The target is a winged helix-turn-helix transcriptional regulator from Peribacillus faecalis, a member of a broad family of DNA-binding proteins, and the sequence shown may be one domain of it: MKDKDFADAASLFKALSDPTRVKIAYLLTIKEQCVCDVAEVAEVSTATASHHLRLLRDIGIASYRKRGKQAFYCIMDETIKQLLNLTIEEKVGEQR
The binder is a nanobody, a single antibody domain that reaches its target mostly through three loops, CDR1, CDR2 and CDR3, and it starts from this sequence: QVQLVESGGGLVQPGGSLRLSCAASGFTGYNYILGWFRQDPGKEREFVAALSRRSGKTAYADSVKGRFTISRDNAKNTLYLQMNNPKPEDTAVYYCARLGGNTDPTDPDYVDYWGQGTQVTVSS

Structure prediction before any mutation:
């Protein structure tokens, strides 16, 4: 393993250390969304949603795509999707 | 803030060479693609070359394969496009671009940051 691999992993975990940002990231694993939709579902202001989406995009967790005049965000990285699902979804057979 | 600044454009003779540079700053992530696109007036920007920061894999448009080479200097945080044996058809504004690491690098709709562009003119 190289030192940059540990630095990259630390950056990923740091980016996901905020409850609102983790919620937004989880929403992006389900489907691509614009800022307004994210703000509505996450129950935050558009400015707050935009801030978190930009952070997720710039670090490389979320992908940006332009569709016409609108910007959309999603998470395409299967490793990140699995990480979020493992930490957030209830495990079958271990309930109760 | 992410910034991309191109330099090195200019006039070049067919069969010569030219090296474009893109100074990148404000990068905080690890999983992204850096690329070069080019544009003729009135046309869509077209893919030239890409390099994945994470894997080091490269891709080239068929029209430039074997003539252009994309590379990166990690210490200087600079992306290069070495243009060997340029043809008049390579005349365009060249743009440095950043894309998400798991996107199609040939599709300009995935570009999240663009440089300002540098003109390359291949004399005929």
């Amino acid at each position: 393993m190289k030192d940059k691999d540990f630095a990259d992993a630390a950056s990923l975990f740091k980016a996901l250390s905020d409850p609102t940002r983790v919620k937004i990231a989880y929403l992006l694993t389900i489907k691509e969304q614009c800022v307004c939709d994210v703000a509505e579902v996450a129950e935050v202001s558009t400015a707050t949603a935009s801030h978190h989406l930009r952070l997720l995009r710039d670090i490389g967790i979320a992908s940006y795509r332009k569709r016409g005049k609108q910007a959309f965000y999603c998470i395409m990285d299967e490793t990140i999707k699995q990480l979020l699902n493992l930490t957030i979804e209830e495990k079958v057979g271990e309930q109760r | 803030q992410v910034q991309l600044v191109e330099s090195g454009g200019g006039l070049v003779q067919p069969g010569g060479s030219l090296r474009l540079s893109c100074a990148a700053s404000g990068f905080t992530g690890y999983n992204y693609i850096l690329g070069w696109f080019r544009q003729d007036p009135g046309k869509e920007r077209e893919f030239v070359a890409a390099l994945s920061r994470r894997s080091g894999k490269t891709a080239y448009a068929d029209s430039v394969k074997g003539r252009f080479t994309i590379s990166r200097d990690n210490a200087k945080n600079t992306l290069y496009l070495q243009m060997n044996n340029p043809k008049p058809e390579d005349t365009a504004v060249y743009y440095c671009a950043r894309l998400g690491g798991n996107t199609d690098p040939t599709d300009p709709d995935y570009v999240d940051y663009w440089g300002q562009g540098t003109q390359v003119t291949v004399s005929s």

Everything said here about binding is inferred by computation; none of it has been observed in an experiment. The structures are modelled too. Residues are numbered by simple position along each chain, not by an antibody numbering scheme.

The site on the target mixes three kinds of surface. Arg57, Arg65 and Lys66 supply positive charge, Asp8, Asp58 and Asp77 supply negative charge, and Leu12, Ile59, Met76 and Ile80 are greasy. Gly60 and Ser63 lie between the charged patches. In the starting model, the binder's Tyr30 in CDR1 rests against Asp8 and pairs backbone to backbone with Ile59, while Asn31 hydrogen-bonds to Asp77. Arg53 in CDR2 forms a salt bridge with Asp8, although it also sits near the like-charged Lys4. CDR3 does most of the work: Arg98 hydrogen-bonds to the backbone of Arg57 and Asp58, Asp107 forms a salt bridge with Arg65, Asp109 pairs through its backbone with Lys66, and Tyr110, Asp112 and Tyr113 cover Arg65, Tyr64, Arg57 and Asp58. This design is the first incumbent, the one each candidate must beat.

The first candidate makes a single replacement in CDR1, asparagine 31 to serine. It is expected to bind about as well as the incumbent, which stays in place. The old Asn31 hydrogen-bonds to the target's Asp77; Ser31 only grazes Ile59 and Gly60. Meanwhile the binder's Asn102 picks up a hydrogen bond to Asp77, and Tyr30 now reaches Ile80. A plausible reading is that one polar side chain stands in for another at Asp77.

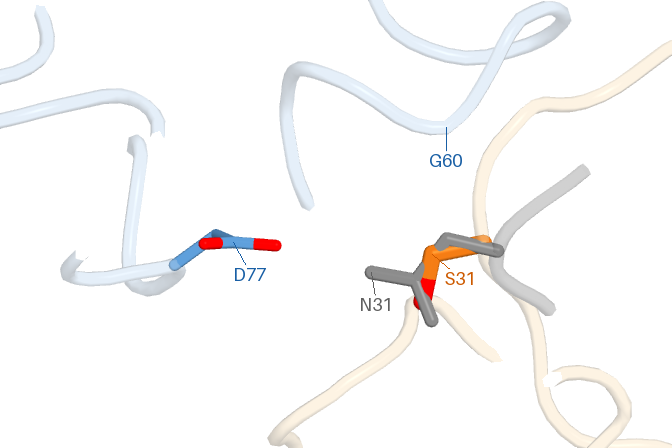
Asparagine 31 to serine, with the target's Gly60 and Asp77; the old side chain is gray, the new one orange and the target's residues blue. Dashes in these pictures mark polar contacts in a single prediction; the text counts only contacts that most of the models share.

The next candidate pairs tyrosine 30 to arginine in CDR1 with arginine 98 to lysine in CDR3. By the model it is much less likely to bind, and the incumbent stays. Before the change, Tyr30 lies on Asp8 and Arg98 holds the backbone of Arg57 and Asp58. Afterwards the model cannot place the binder with confidence, so there are no new contacts to compare. Arginine lacks tyrosine's aromatic ring, which may matter at position 30, but the pair cannot be separated.

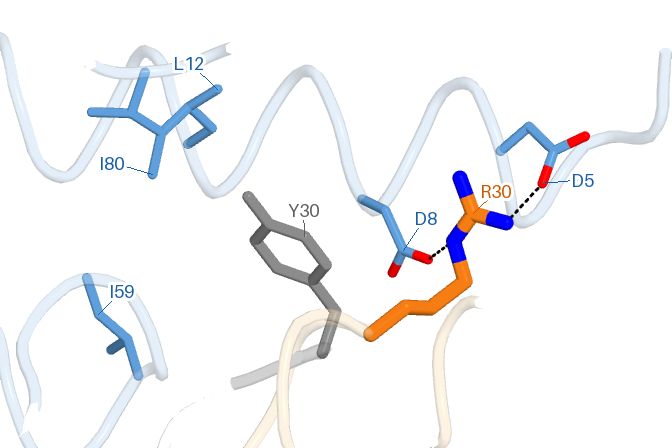
Tyrosine 30 to arginine, with the target's Asp5, Asp8, Leu12, Ile59 and Ile80.

Now come serine 52 to glutamate in CDR2 and asparagine 102 to glycine in CDR3. This candidate is expected to be a stronger binder, and both replacements are carried forward. Neither Ser52 nor Glu52 has a steady contact with the target. Asn102 rests on Asp77, whereas Gly102 merely brushes Met76. The gains lie elsewhere: Tyr30 reaches Ile80 and the binder's Arg54 forms a salt bridge with Asp8, while Tyr110 loses Met76 and Tyr113 loses its packing on Arg57. The new charge pair at Asp8 may help, though which replacement brings it about is unresolved.

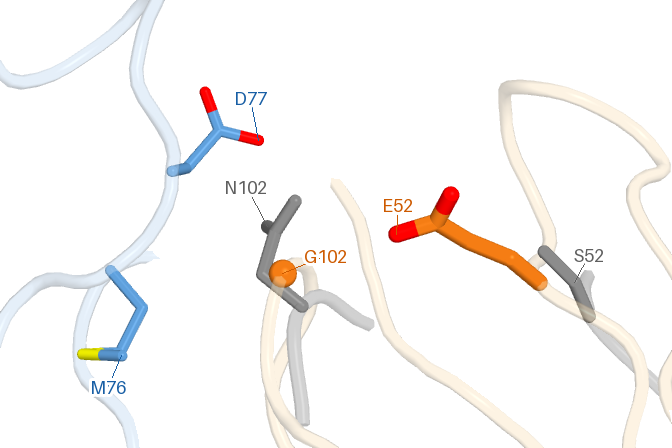
Asparagine 102 to glycine and serine 52 to glutamate, with the target's Met76 and Asp77.

Against this new incumbent, the next candidate makes three replacements in CDR3: glycine 101 to isoleucine, aspartate 112 to serine and tyrosine 113 to tryptophan. It is expected to bind about equally well, so nothing is carried forward. Ile101 settles on Asp77, where Gly101 made only light contact. Ser112 keeps Arg57 but gives up Tyr64. Trp113 loses tyrosine's hydrogen bonds to Arg57 and Asp58 yet covers both residues. Arg98 loses some of its hold nearby, and Tyr30 loses Ile80. Tryptophan's large aromatic surface may offset the lost hydrogen bonds.

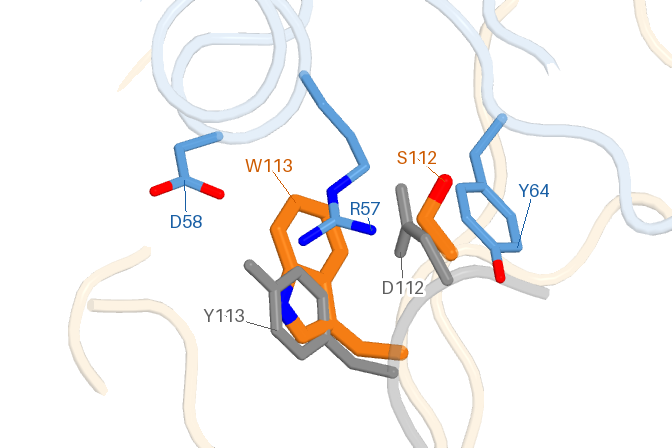
Tyrosine 113 to tryptophan and aspartate 112 to serine, with the target's Arg57, Asp58 and Tyr64.

Another set of three follows: arginine 53 to leucine and arginine 54 to lysine in CDR2, with aspartate 109 to glycine in CDR3. The model rates this candidate less likely to bind, and the incumbent remains. Arg53 and Arg54 both form salt bridges with the target's Asp8, and neither Leu53 nor Lys54 keeps a steady contact. Asp109 pairs with and packs against Lys66; Gly109 only skims Tyr64, Arg65 and Lys66. Losing a negative charge beside two basic residues is one likely cost, but the three replacements share the result.

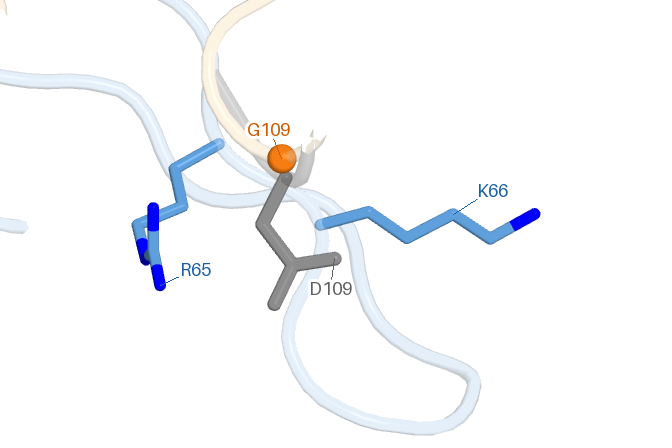
Aspartate 109 to glycine, with the target's Arg65 and Lys66.

Position 30 returns in the next candidate, with tyrosine 30 to serine alongside glycine 101 to aspartate. It is expected to be a far weaker binder, and it is set aside. In the incumbent, Tyr30 covers Asp8, Leu12 and Ile80 while its backbone pairs with Ile59, and Gly101 lightly touches Ser63, Met76 and Asp77. With the replacements, the model finds no placement it trusts. Serine is too small to cover the greasy patch as tyrosine does, a likely part of the loss, but the share due to Asp101 is unknown.

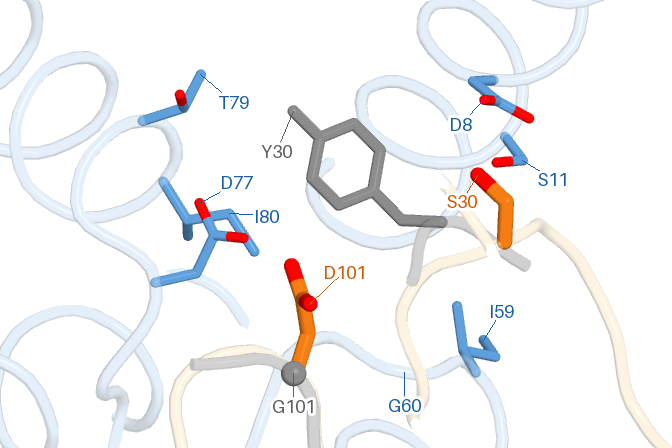
Tyrosine 30 to serine and glycine 101 to aspartate, the variant laid onto the earlier design's pose, with the target's Asp8, Ser11, Ile59, Gly60, Asp77, Thr79 and Ile80.

Next, arginine 98 becomes tryptophan and glycine 101 becomes asparagine. By the model, binding becomes much less likely, and the incumbent holds. Arg98's hydrogen bonds to the backbone of Arg57 and Asp58 vanish, leaving Trp98 with a glancing touch on Asp58. Asn101 does make new contacts: its side chain hydrogen-bonds to the backbone of Gly60, and its own backbone hydrogen-bonds to Ser63. Asp112 also gains a salt bridge with Arg57, but Asp109 loses its pairing with Lys66. Tryptophan cannot replace arginine's charge and several hydrogen bonds, which may outweigh the gains.

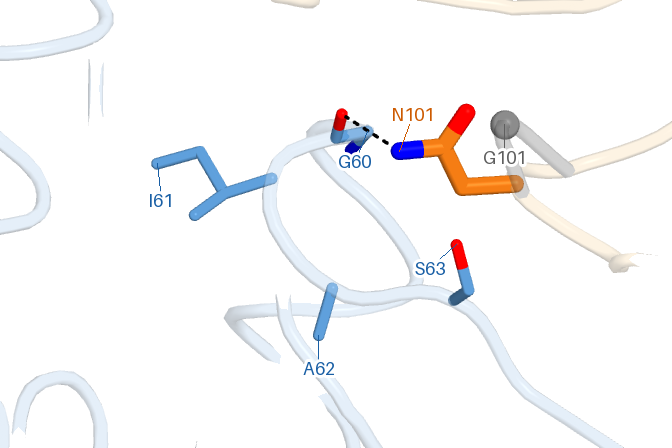
Glycine 101 to asparagine, the old binder laid onto the new pose, with the target's Gly60, Ile61, Ala62 and Ser63.

The following candidate combines threonine 28 to lysine in CDR1 with glycine 101 to lysine and aspartate 109 to tyrosine in CDR3. It is expected to bind far more weakly, so the incumbent is unchanged. Lys28 touches Asp58 and Ile59 as lightly as Thr28 did. Lys101 gains a salt bridge with Asp77, which looks favorable on its own. Tyr109, however, gives up Asp109's pairing with Lys66, turning instead to Arg65 and Arg67. The likely penalty is the loss of a negative charge in this strongly basic stretch, though position 101 could contribute.

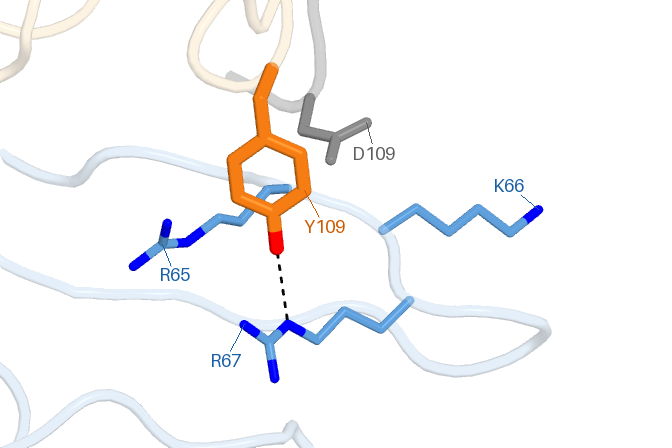
Aspartate 109 to tyrosine, with the target's Arg65, Lys66 and Arg67.

Position 109 changes again, now aspartate 109 to glutamate, together with threonine 28 to aspartate and tyrosine 110 to arginine. The model sees this candidate as a match for the incumbent, no more, and none of the three is kept. Glu109 preserves the backbone pairing with Lys66. Arg110 still lies along the target's Arg65, but now as a like charge, and Asp28 loses the faint contacts of Thr28. Glutamate carries the same negative charge as aspartate, which probably explains why this swap is tolerated.

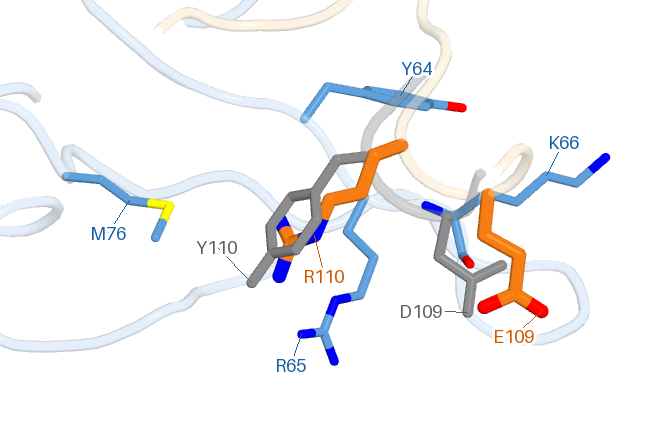
Tyrosine 110 to arginine and aspartate 109 to glutamate, with the target's Tyr64, Arg65, Lys66 and Met76.

Two acidic replacements come next: arginine 53 to glutamate and aspartate 112 to glutamate. This candidate is less likely to bind, by the model, and the incumbent stays. Glu53 loses the salt bridge that Arg53 makes with Asp8. Glu112 gives up Arg57 but keeps Tyr64, adding a hydrogen bond to its backbone. Arg98, though unaltered, loses its hydrogen bonds to the backbone of Arg57 and Asp58. That lost polar contact is a plausible cause, but neither replacement can be singled out.

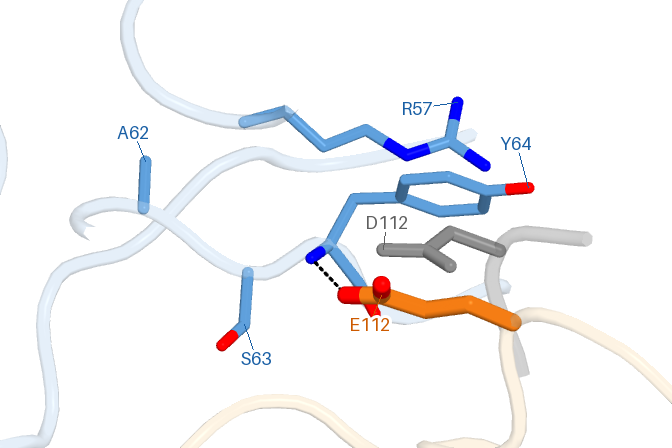
Aspartate 112 to glutamate, with the target's Arg57, Ala62, Ser63 and Tyr64.

Three more CDR3 positions change in the next candidate: glycine 100 to asparagine, tyrosine 110 to threonine and tyrosine 113 to histidine. A far weaker binder is expected, and the incumbent remains. It had Gly100 near Ser63, Tyr110 against Arg65, and Tyr113 hydrogen-bonded to Arg57 and Asp58. The new complex has no reliable modelled arrangement, so the fate of these contacts is unknown. Threonine offers much less surface than tyrosine for covering Arg65, one possible factor among three.

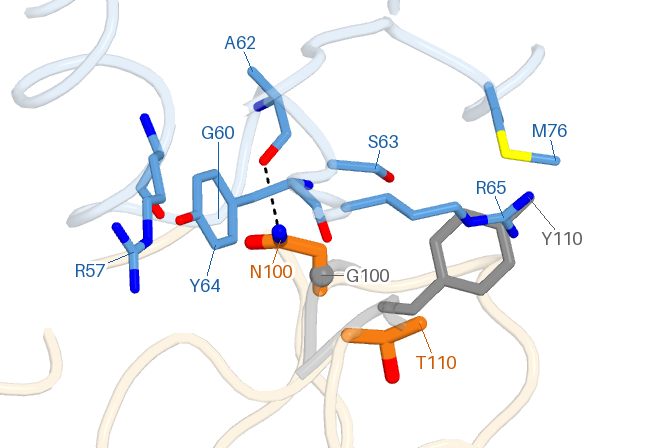
Glycine 100 to asparagine and tyrosine 110 to threonine, with the target's Arg57, Gly60, Ala62, Ser63, Tyr64, Arg65 and Met76.

A single replacement follows, threonine 103 to valine in CDR3. It is expected to be a stronger binder, and it joins glutamate 52 and glycine 102 in the incumbent. Thr103 packs against the target's Met76, while Val103 touches Met76 and Ser63 only lightly. The contacts therefore do not explain the gain. Because nothing else changes, however, the predicted benefit belongs to this replacement.

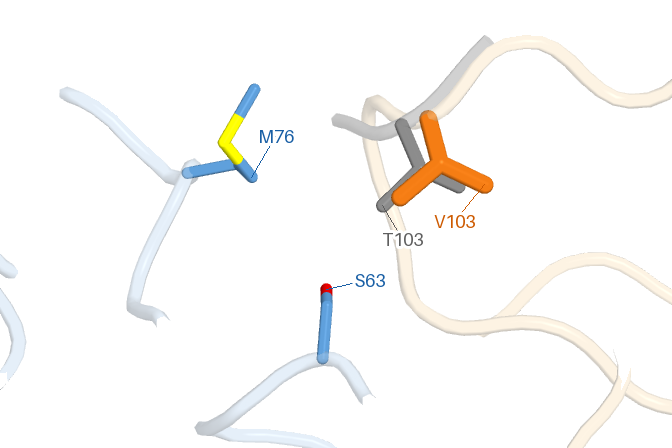
Threonine 103 to valine, with the target's Ser63 and Met76.

The next candidate carries asparagine 31 to histidine, leucine 99 to glycine and tyrosine 110 to isoleucine. By the model it is much less likely to bind, and the incumbent is kept. There, Asn31 pairs backbone to backbone with Gly60; His31 hydrogen-bonds to Asp77 instead, and Gly101 takes over the pairing. Position 99 has no steady contact either way. Ile110 still packs on Arg65 but loses tyrosine's hydrogen bond to it, and Asp109 loses its pairing with Lys66. Isoleucine's lack of a polar group may be part of the cost.

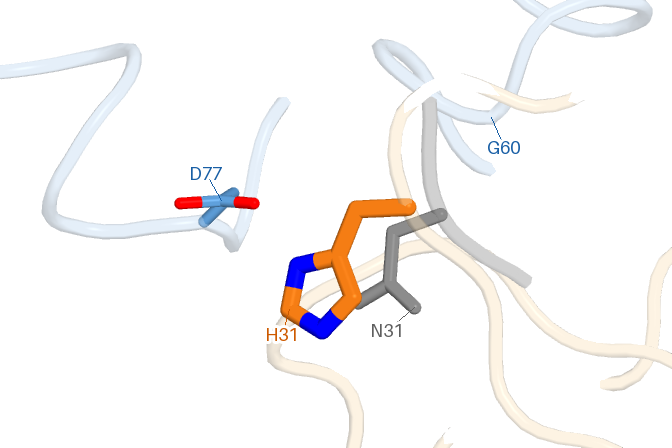
Asparagine 31 to histidine, with the target's Gly60 and Asp77.

The same pair, asparagine 31 to histidine and tyrosine 110 to isoleucine, now appears with Leu99 restored. Binding is still predicted to be far weaker, and the incumbent stays. The glycine at 99 is thus not needed for the large loss. Again His31 trades Gly60 for Asp77, Ile110 packs on Arg65 and Ser63 without the hydrogen bond, and Asp109 loses Lys66. The greasy side chain at 110 remains a suspect, but so does His31.

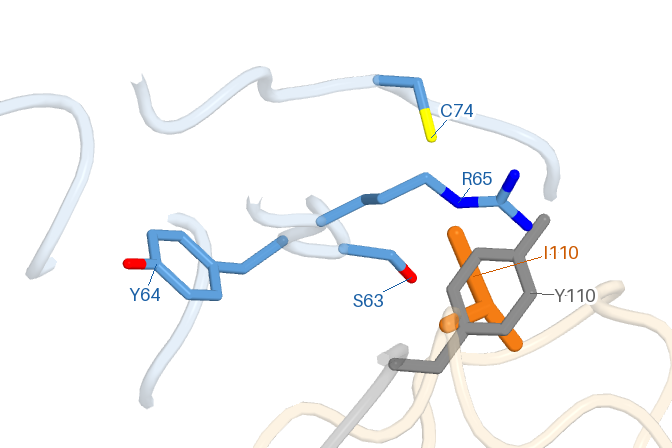
Tyrosine 110 to isoleucine, with the target's Ser63, Tyr64, Arg65 and Cys74.

Tyrosine 110 to isoleucine is next joined by tyrosine 113 to glutamine, while Asn31 is left alone. The expected result is a much weaker binder, and the incumbent is retained. So a large loss does not require His31. Ile110 once more lacks the hydrogen bond to Arg65. Gln113 barely meets Arg57, where Tyr113 hydrogen-bonds to both Arg57 and Asp58. Glutamine has no aromatic ring to lay over these residues, which may add to the damage.

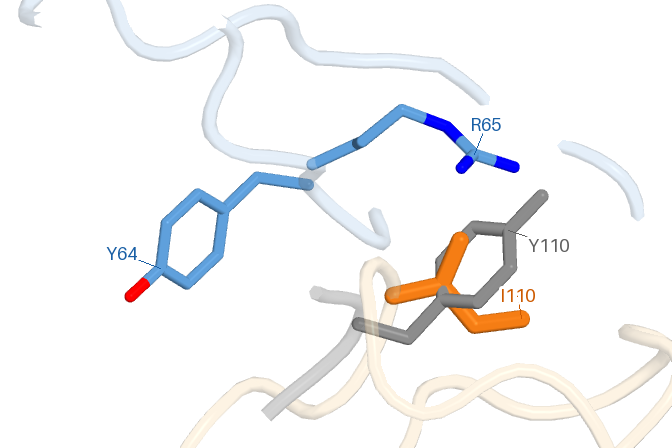
Tyrosine 110 to isoleucine, with the target's Tyr64 and Arg65.

Another combination brings asparagine 31 to histidine, arginine 53 to asparagine and tyrosine 110 to isoleucine. This candidate, too, is far less likely to bind, by the model, and nothing is carried forward. The incumbent's Arg53 forms a salt bridge with Asp8 while sitting near the like-charged Lys4. What Asn53 does instead cannot be read, because the model commits to no arrangement of the complex. The shared feature with the preceding failures is Ile110, whose missing polar group is again a reasonable suspicion.

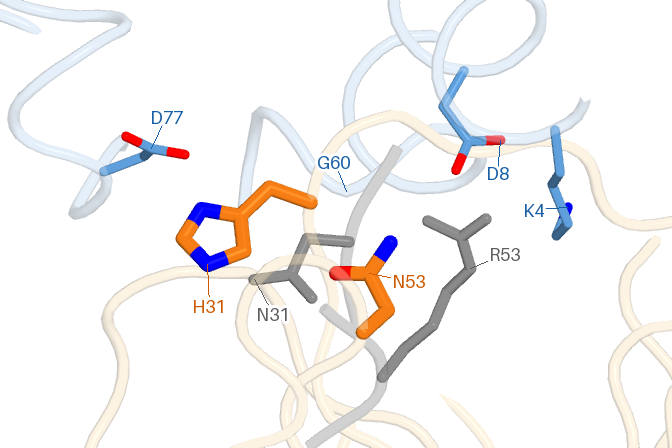
Asparagine 31 to histidine and arginine 53 to asparagine, with the target's Lys4, Asp8, Gly60 and Asp77.

Histidine 31 and asparagine 53 are tried again, this time with Tyr110 intact and with serine 55 to aspartate added in CDR2. The candidate is expected to bind more strongly than the incumbent, and all three replacements are carried forward. His31 keeps the backbone pairing with Gly60 and adds both a hydrogen bond to Asp77 and packing against it. Asn53 leaves Asp8 and Lys4 without a steady contact, and Asp55 touches nothing steadily. Histidine's ring can both pack and hydrogen-bond, which probably suits Asp77, though the gain belongs to the trio.

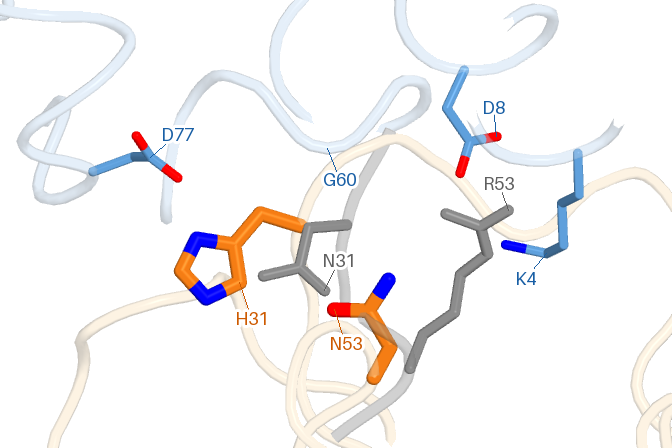
Asparagine 31 to histidine and arginine 53 to asparagine, with the target's Lys4, Asp8, Gly60 and Asp77.

With these in place, one candidate replaces glycine 101 with serine and changes nothing else. It is expected to be a far weaker binder, so glycine stays. Ser101 pairs with Gly60 and contacts Asp77, the very partners His31 loses as it shifts toward Asp8. Asp107 also loses its salt bridge with Arg65. Serine's polar side chain seems to compete with His31 rather than add to it.

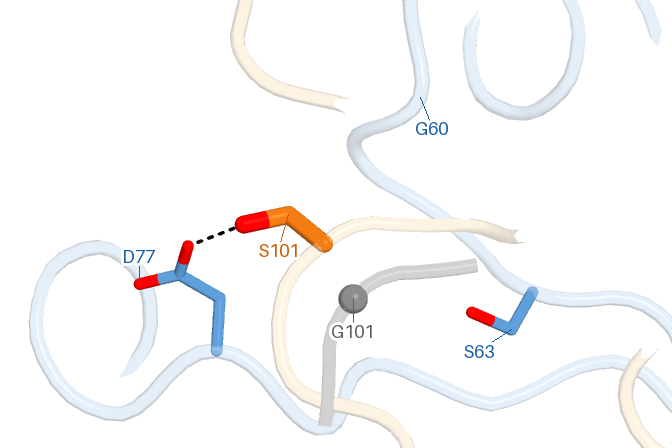
Glycine 101 to serine, with the target's Gly60, Ser63 and Asp77.

The best design overall is therefore the incumbent with His31, Glu52, Asn53, Asp55, Gly102 and Val103, predicted to bind far better than the start, through an interface modelled with moderate confidence: QVQLVESGGGLVQPGGSLRLSCAASGFTGYHYILGWFRQDPGKEREFVAALENRDGKTAYADSVKGRFTISRDNAKNTLYLQMNNPKPEDTAVYYCARLGGGVDPTDPDYVDYWGQGTQVTVSS

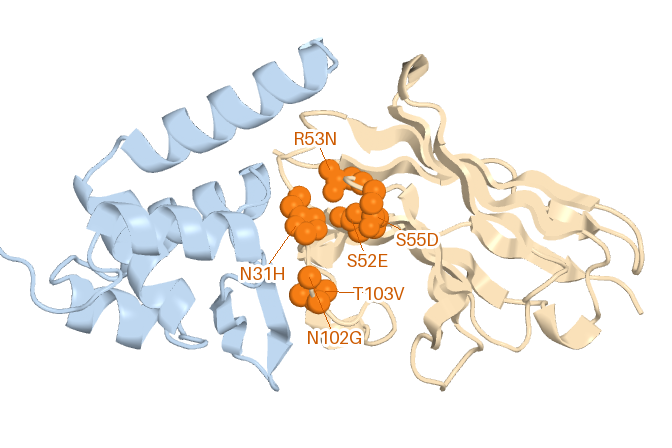
The whole final complex, with the target in pale blue, the binder in pale orange, and the side chains that differ from the start as orange spheres.

For this target, the predictions favor a binder that matches each patch with its own chemistry. Position 30 wants tyrosine, over Asp8, Leu12 and Ile80; arginine and serine both accompany large losses, each beside another replacement. Position 31 accepts asparagine or serine, and histidine does well at Asp77 when Tyr110 is kept. Position 98 appears to want arginine, for the backbone of Arg57 and Asp58, since lysine and tryptophan fare badly in pairs.

Facing Arg65 and Lys66, position 109 favors an acid: aspartate or glutamate holds up, while glycine and tyrosine appear in weaker candidates. Asp107 is never replaced, but its salt bridge with Arg65 is worth keeping. Position 110 is best left as tyrosine. Isoleucine recurs in much weaker candidates and threonine in another, though arginine is tolerated in one combination. At 113, tyrosine or tryptophan is favored over histidine or glutamine. Position 112 is less clear: serine is tolerated in company, while glutamate appears in a weaker pair.

Glycine is the safest choice at 101. Serine alone is costly there, and aspartate, asparagine and lysine all sit in poor combinations, although isoleucine is tolerated in one. Valine at 103 helps by itself, for reasons the contacts do not show. Glu52 with Gly102, and Asn53 with Asp55 and His31, are supported only as groups. Above all, the predictions advise against judging a replacement by one new contact: Lys101 and Ser101 both gain Asp77, yet both belong to much weaker candidates.